Side-chain swaps in a minibinder against a Lactococcus bacteriocin immunity protein

The target was a bacteriocin immunity protein from Lactococcus, or possibly one domain of it: MKKQNQKQFETELLEKINYLLSIDITPKESDALLLAKKQLETSTYLPRVISDLKMTLTPLAIKQTLTKEVSDFYRFINKSNSGNKNLGGGLISSWGPMF

The starting minibinder was: SDEMRAEIFRVILRDINEDNRDFFQRLLIMIRKVIREEGIRLSERTLRLVARAYEKLKTPDNAYLDRTYHRFMHDARNQ

Predicted structure:
């Protein structure tokens, strides 16, 4: 119960993902967001959801092929540190590689 | 642009530590593929960010991380 901020972030994350899926985005962007949506809806460990998103979207960011709205979302997940139940925390080590 | 890429690396590498070493390794493998396929040469400013992250993570007994890092640095400089 003391993780209310994480539940709020997960709700906001899911809302942003649903919005992006409702607009015109590339198939690769759509695939990444659909996976994240499913992961959130099935209560996947949040740092894994964020790590998977970063792993898929970073190549697109480097190639400069992100849709504008997805680029804004990418910046949001990188800056918020909300998957910062700290990737450095024991949560990642107990799961091993998340990638 | 180089400035944009440096910012991407700065942000994504900011929280790298021993607990997410495998994420760093997978990230380098993935980005190495992209820079080779697209012919992207990374600036020394960007590579210093990667080097700093590697220095936090390297241990004497992790040859796989070392190989991954050195292959990445070589390819990133030589596109």
């Amino acid at each position: 119960m003391k993780k209310q901020n994480q539940k709020q972030f997960e709700t906001e994350l899911l809302e942003k993902i649903n919005y992006l899926l409702s607009i015109d985005i590339t198939p690769k962007e759509s695939d990444a967001l659909l996976l994240a949506k499913k992961q959130l809806e099935t209560s996947t460990y949040l740092p894994r959801v964020i790590s998977d998103l970063k792993m898929t979207l970073t190549p697109l960011a480097i190639k400069q092929t992100l849709t504008k709205e997805v680029s804004d979302f990418y910046r949001f997940i990188n800056k918020s540190n909300s998957g910062n139940k700290n990737l450095g925390g024991g949560l990642i080590s107990s799961w091993g590689p998340m990638f | 642009s180089d400035e944009m890429r440096a910012e991407i690396f700065r942000v994504i590498l900011r929280d790298i530590n021993e607990d997410n070493r495998d994420f760093f390794q997978r990230l380098l493998i993935m980005i190495r593929k992209v820079i080779r396929e697209e012919g992207i040469r990374l600036s020394e400013r960007t590579l210093r960010l990667v080097a700093r992250a590697y220095e936090k993570l390297k241990t004497p007994d992790n040859a796989y991380l070392d190989r991954t890092y050195h292959r990445f640095m070589h390819d990133a400089r030589n596109q």

All structures were computer models, and the effects on binding were predicted from their interfaces rather than measured.

1. The swap I8K, in the binder's first helix, decreased predicted affinity sharply. Ile8 had rested against target Ala61 and Ile62, and with lysine no reliable complex emerged. Putting a charge against those nonpolar side chains was probably costly.

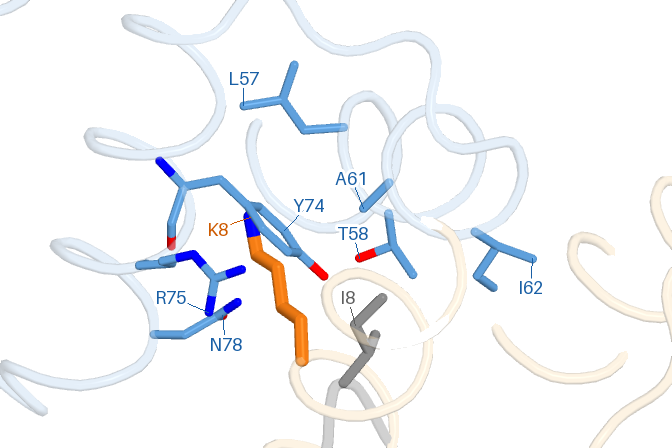
I8K near target Ala61, Ile62 and Tyr74, with the old side chain gray, the new one orange and target residues blue. Each close-up shows one of several predicted models, with close polar atoms joined by dashes; a bond that most other predictions lack is treated as absent in the text.

2. R14Q, further along helix 1, left predicted affinity essentially unchanged. Arg14 had hydrogen-bonded to the backbone of target Asn78, whereas glutamine lay against target Ser82 and bonded to it instead. One polar contact apparently stood in for another, and the starting design remained the parent.

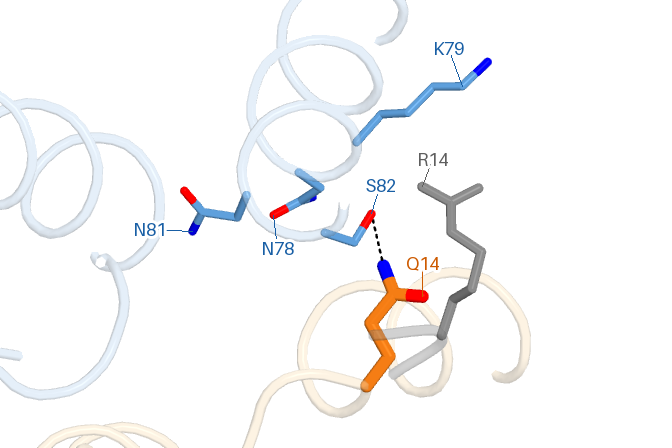
R14Q beside target Asn78, Asn81 and Ser82.

3. R5M was expected to reduce affinity greatly. Arg5, early in helix 1, had donated a hydrogen bond to the backbone of target Ile62. A methionine side chain cannot do that, which may be why this design could not be placed with confidence.

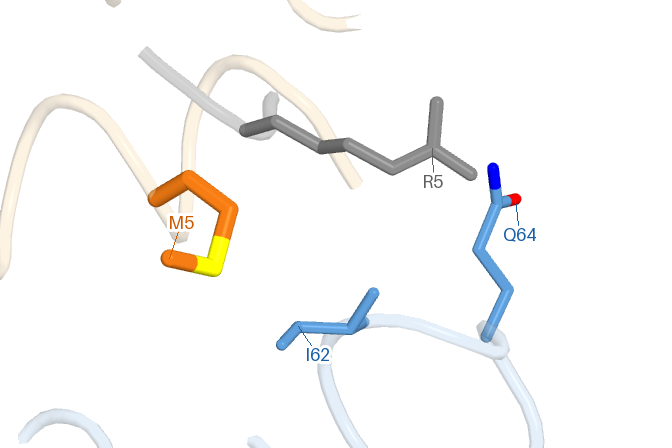
R5M with target Ile62 and Gln64.

4. Together, I12Y, L27F and V34F brought a large decrease in predicted affinity. Ile12 in helix 1 had touched target Lys54 and Thr58. In helix 2, Leu27 had met target Met55, and Val34 target Pro59 and Lys63. The design had no dependable binding mode. Aromatic rings may have overcrowded a face fitted to smaller aliphatic groups, though no single swap could be blamed.

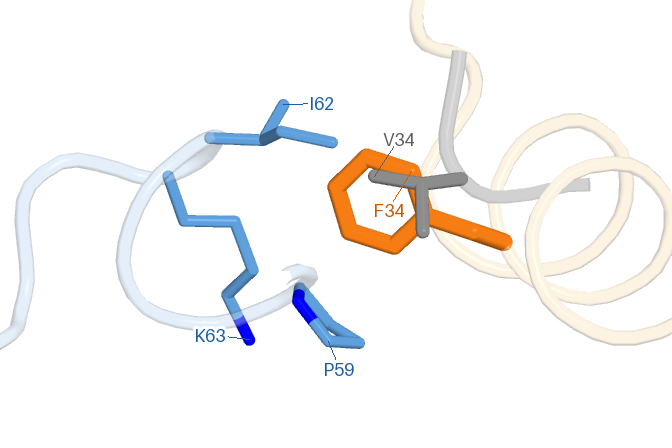
V34F among target Pro59, Ile62 and Lys63.

5. With V11S, predicted affinity increased. Valine and serine both sat against target Asn78 from helix 1, so the contacts did not explain the gain. A small hydroxyl-bearing side chain may simply be a better neighbour for a polar amide than a branched hydrocarbon is. This design became the parent.

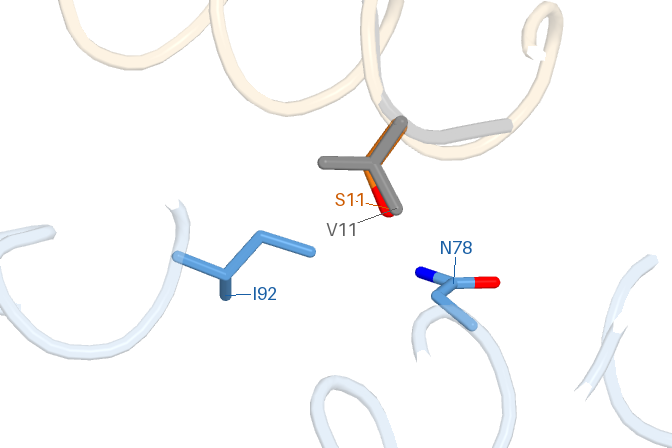
V11S near target Asn78 and Ile92, with the old binder overlaid on the new pose.

6. Combining S1P, R5L and D15E lowered predicted affinity steeply. The N-terminal proline and Leu5 made fuller contact with target Gln64 and Ile62, respectively, while Glu15 lost the aspartate's light touch on target Asn81 and Ser82. The binder shifted, bringing its Met4 onto target Ala61, Tyr74 and Arg75, but pulling its Ile8, Phe9 and Ile12 off target Ala61, Ile62 and Lys54. Closer packing at the tip of helix 1 seemingly did not repay the losses further along.

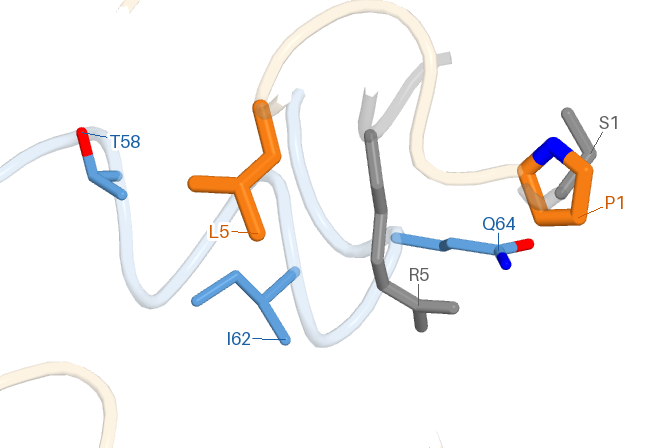
R5L and S1P near target Ile62 and Gln64, with the old binder overlaid on the new pose.

7. R14Q, now on the Ser11 parent, again made no appreciable difference to predicted affinity. The hydrogen bond moved as before from the backbone of target Asn78 to target Ser82, and the binder repositioned so that its Met4 reached target Gln64. The swap was not kept.

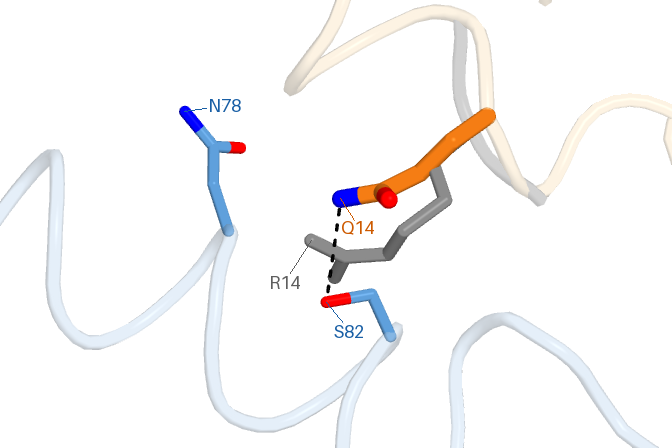
R14Q with target Asn78 and Ser82, the old binder superposed on the new pose.

8. The helix 1 swaps E7M, I8M and D15Q were expected to reduce affinity severely. In the parent, Glu7 had no steady partner, Ile8 contacted target Ala61, and Asp15 grazed target Asn81 and Ser82. No trustworthy complex was obtained. Losing the branched shape of Ile8 was a plausible cause, but could not be separated from the other changes.

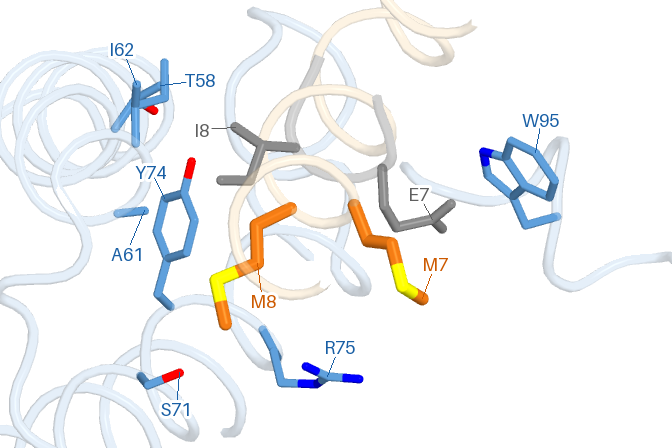
I8M and E7M near target Ala61, Ile62, Tyr74 and Arg75.

9. For E7R, D15N and R26K, predicted affinity fell far below the parent's. Only Arg26, in helix 2, had made substantial contact, against target Met55, and the new design's placement was too uncertain to interpret. Both helix 1 swaps removed negative charge, which may have been unfavourable near basic target residues such as Lys54 and Arg75.

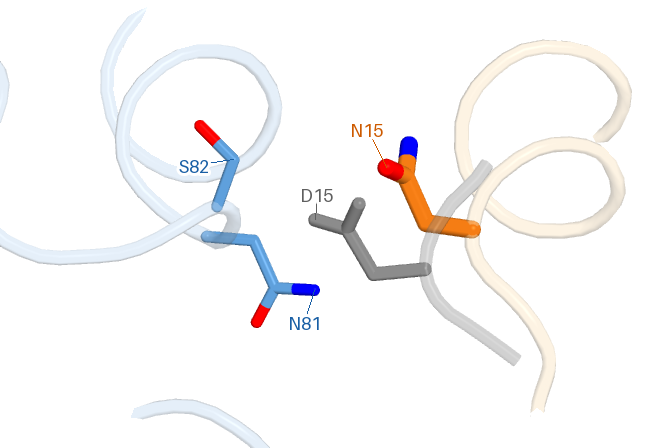
D15N beside target Asn81 and Ser82, with the variant overlaid on the parent's pose.

10. R14Q, F24Y and E55S together were expected to enhance affinity. Phe24 in helix 2 had lacked a steady partner, but tyrosine, with its added hydroxyl, hydrogen-bonded to target Lys54. Gln14 only brushed target Ser82, and binder position 55, in helix 3, stayed out of contact.

   The binder also resettled. Its Glu7 formed a salt bridge with target Arg75, and its Ser1 backbone and Arg5 engaged target Gln64, while its Ile12 left target Lys54 and Thr58 and its Arg26 left target Met55. Since R14Q alone had been neutral, the tyrosine bond was an attractive explanation, although no design isolated it. All three swaps were carried forward.

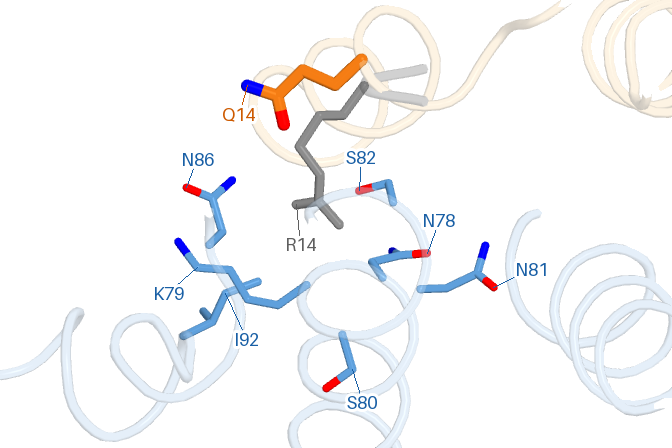
R14Q among target Asn78, Asn81, Ser82 and their neighbours.

11. A large decrease in predicted affinity followed R5K, R26E and V34A. Arg5 had bonded to the backbone of target Ile62 and lain along target Ile62 and Gln64. Val34 had covered target Pro59 and Lys63, and Arg26 had skimmed target Met55. No convincing arrangement was found for this design. Lysine keeps the charge but lacks arginine's flat hydrogen-bonding group, and alanine offers less packing surface; either change, or the charge reversal at 26, could have mattered.

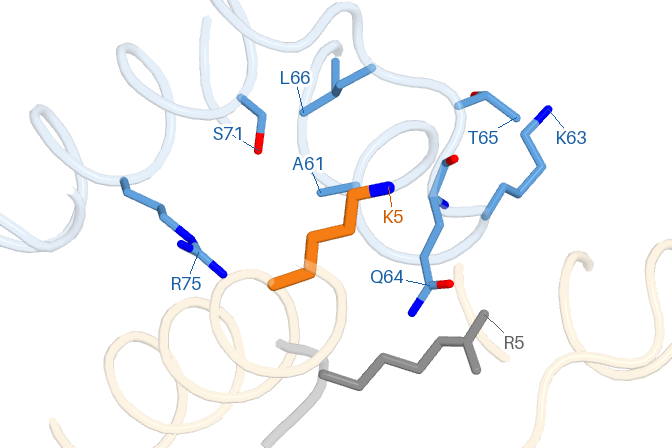
R5K near target Ala61, Lys63 and Gln64, with the variant overlaid on the parent's pose.

12. I8V, Q14F and F23M strongly reduced predicted affinity. The shorter Val8 kept target Tyr74 but traded target Ala61 and Ile62 for Thr58. Met23 kept target Met55 but exchanged the ring's contacts with target Ser51 and Lys54 for Trp95 and Met98, and Phe14 leaned on target Ser82. Among other changes, binder Asp15 lost its salt bridge to target Lys54 and binder Phe9 left target Ile62. The new contacts appeared to be poor substitutes for those around Lys54 and Ile62.

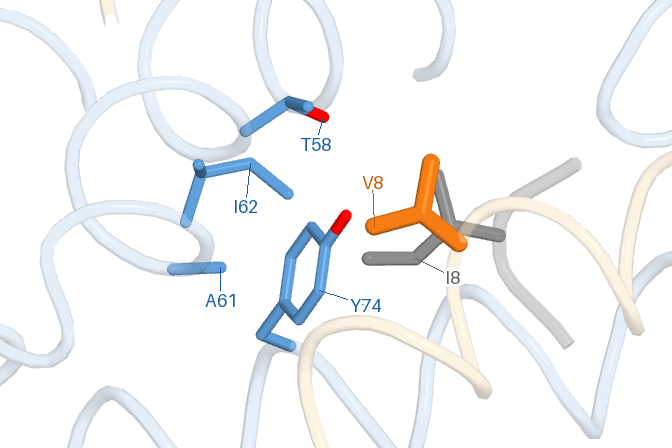
I8V with target Thr58, Ala61, Ile62 and Tyr74.

13. With R5Y, Y24E and V34W, predicted affinity dropped a long way. Glu24 formed a salt bridge with target Lys54, but Tyr5 touched target Ile62 without arginine's backbone hydrogen bond. Trp34 lay on target Ile62 and Lys63 rather than Pro59 and Lys63. The binder moved, its Ile8 leaving target Ala61 and Ile62 and its Ser1 releasing target Gln64. Perhaps the large rings around Ile62 displaced helix 1.

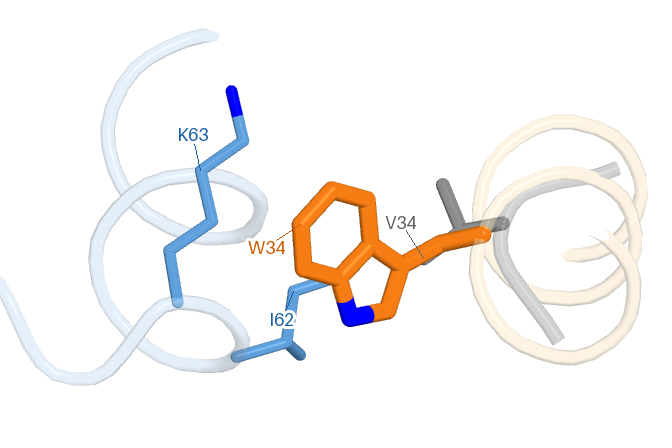
V34W beside target Ile62 and Lys63, with the old binder overlaid on the new pose.

14. D75E, in helix 4, left predicted affinity about level. Neither acid made steady contact with the target. Binder Asp15 lost a hydrogen bond to target Asn81, apparently at little cost, and the parent was retained.

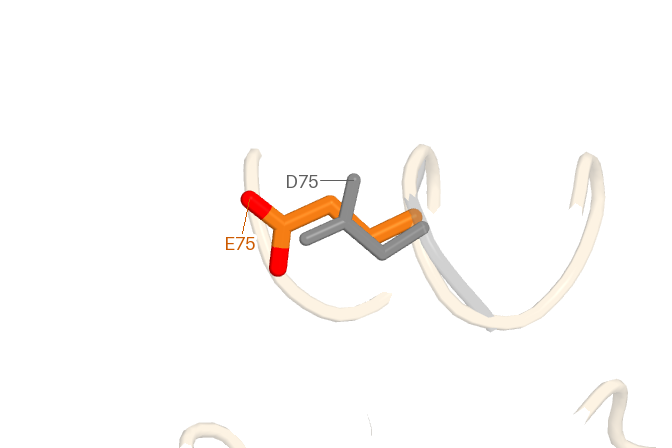
D75E, with no target residue near enough to be drawn.

15. R32M increased predicted affinity. Neither side chain at this helix 2 position engaged the target, but binder Ile35 gained contact with target Ile62 as binder Phe9 lost it. The effect was presumably indirect, perhaps through the way the binder's helices settled together; the contacts gave no clear answer. This design became the parent.

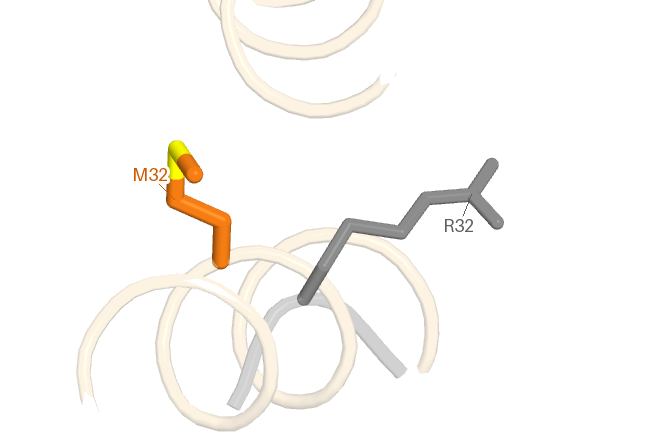
R32M, with no target residue within drawing distance.

16. Q14N, D19E and L27M were expected to leave affinity much as it was. Position 14 had no steady partner before or after, and the loop residue Glu19 just reached target Pro97. Met27 preserved leucine's contacts with target Met55 and Thr58 and added Lys54, suggesting that a flexible nonpolar chain of similar size fitted there. The swaps were not kept.

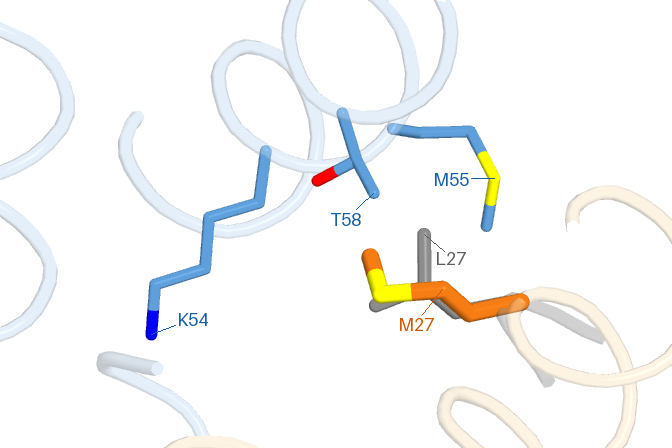
L27M against target Lys54, Met55 and Thr58.

17. Q14L, F23N and E38D decreased predicted affinity. Phe23 had spread across target Ser51, Lys54 and Met55, whereas asparagine offered only a hydrogen bond to Ser51, and the binder shifted. Asp38 still met target Lys63, as glutamate had, and Leu14 made marginal contact with target Ser82. Loss of the ring's broad packing was the likeliest cause, though it was not tested alone.

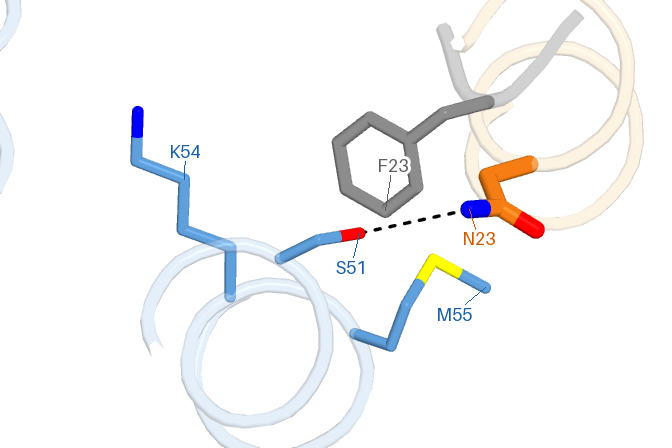
F23N with target Ser51, Lys54 and Met55.

18. After E7N, predicted affinity was practically the same. The helix 1 salt bridge from Glu7 to target Arg75 disappeared, and asparagine found no steady replacement. Such ion pairs often contribute little when water can solvate both partners, which may have applied here. The parent kept Glu7.

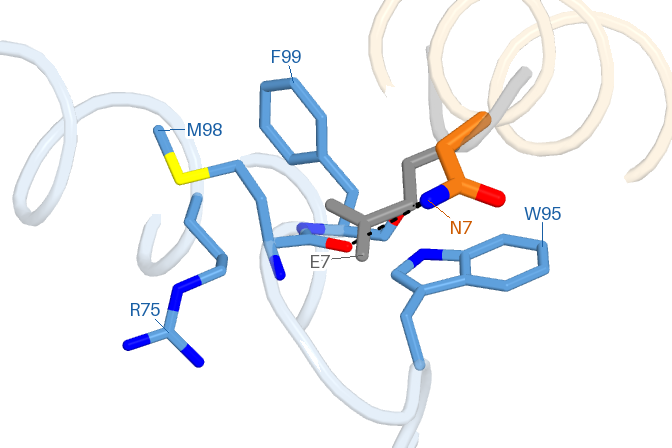
E7N near target Arg75, Trp95, Met98 and Phe99.

19. K33E had no notable effect on predicted affinity. This helix 2 position made no lasting target contact with either charge, consistent with a side chain pointing away from the interface. The swap was not carried forward.

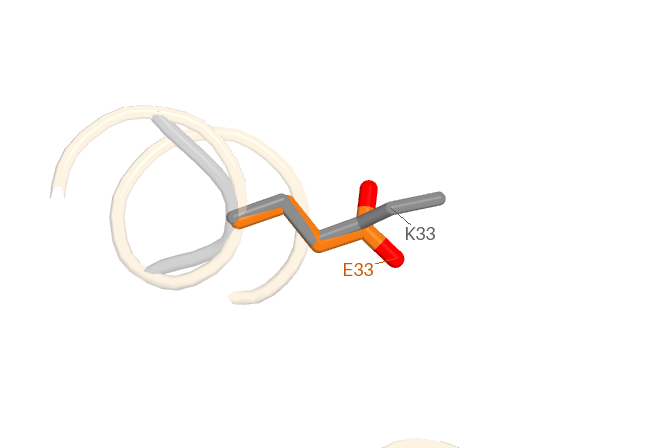
K33E, with no target residue close enough to appear.

The best design was design 15, which carried V11S, R14Q, F24Y, R32M and E55S and had a confidently modelled interface, with predicted affinity far above that of the start: SDEMRAEIFRSILQDINEDNRDFYQRLLIMIMKVIREEGIRLSERTLRLVARAYSKLKTPDNAYLDRTYHRFMHDARNQ

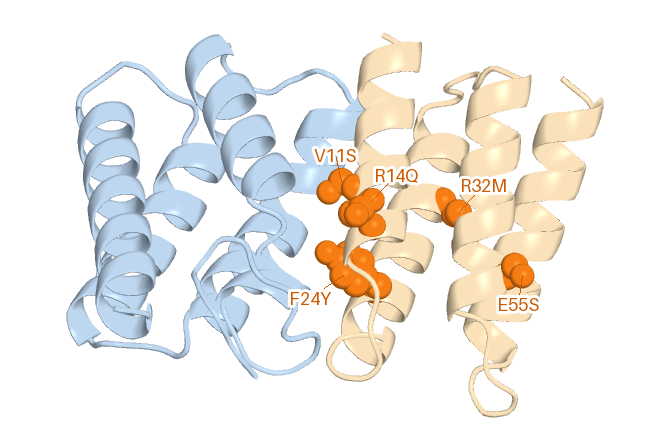
The whole final complex, with the target pale blue, the binder pale orange and the side chains that differ from the start as orange spheres.

Overall, the predictions favored a binder whose first two helices covered the target from Ser51 to Gln64 with closely fitted nonpolar side chains. That meant isoleucine at binder position 8 against target Ala61, Ile62 and Tyr74, phenylalanine at 23 across target Ser51, Lys54 and Met55, and leucine or methionine at 27 on target Met55 and Thr58. Binder Met30, Ile31, Val34, Ile35 and Ile40 continued this surface toward target Ile62 and Lys63, and binder Met4 lay on target Tyr74 and Arg75.

Around that core, the predictions favored polar groups: arginine at 5 by the backbone of target Ile62, a small serine at 11 beside target Asn78, and Asp15 and Tyr24 facing target Lys54, although the last two were never tested singly. Methionine at 32 helped without touching the target, while binder positions 7, 14, 33 and 75 tolerated the single swaps tried. The clearest things to avoid were lysine at 8 and the loss of Arg5. Evidence from combined swaps also argued against reshaping Ile8, removing the ring at 23, and crowding positions 12, 27 and 34 with aromatics.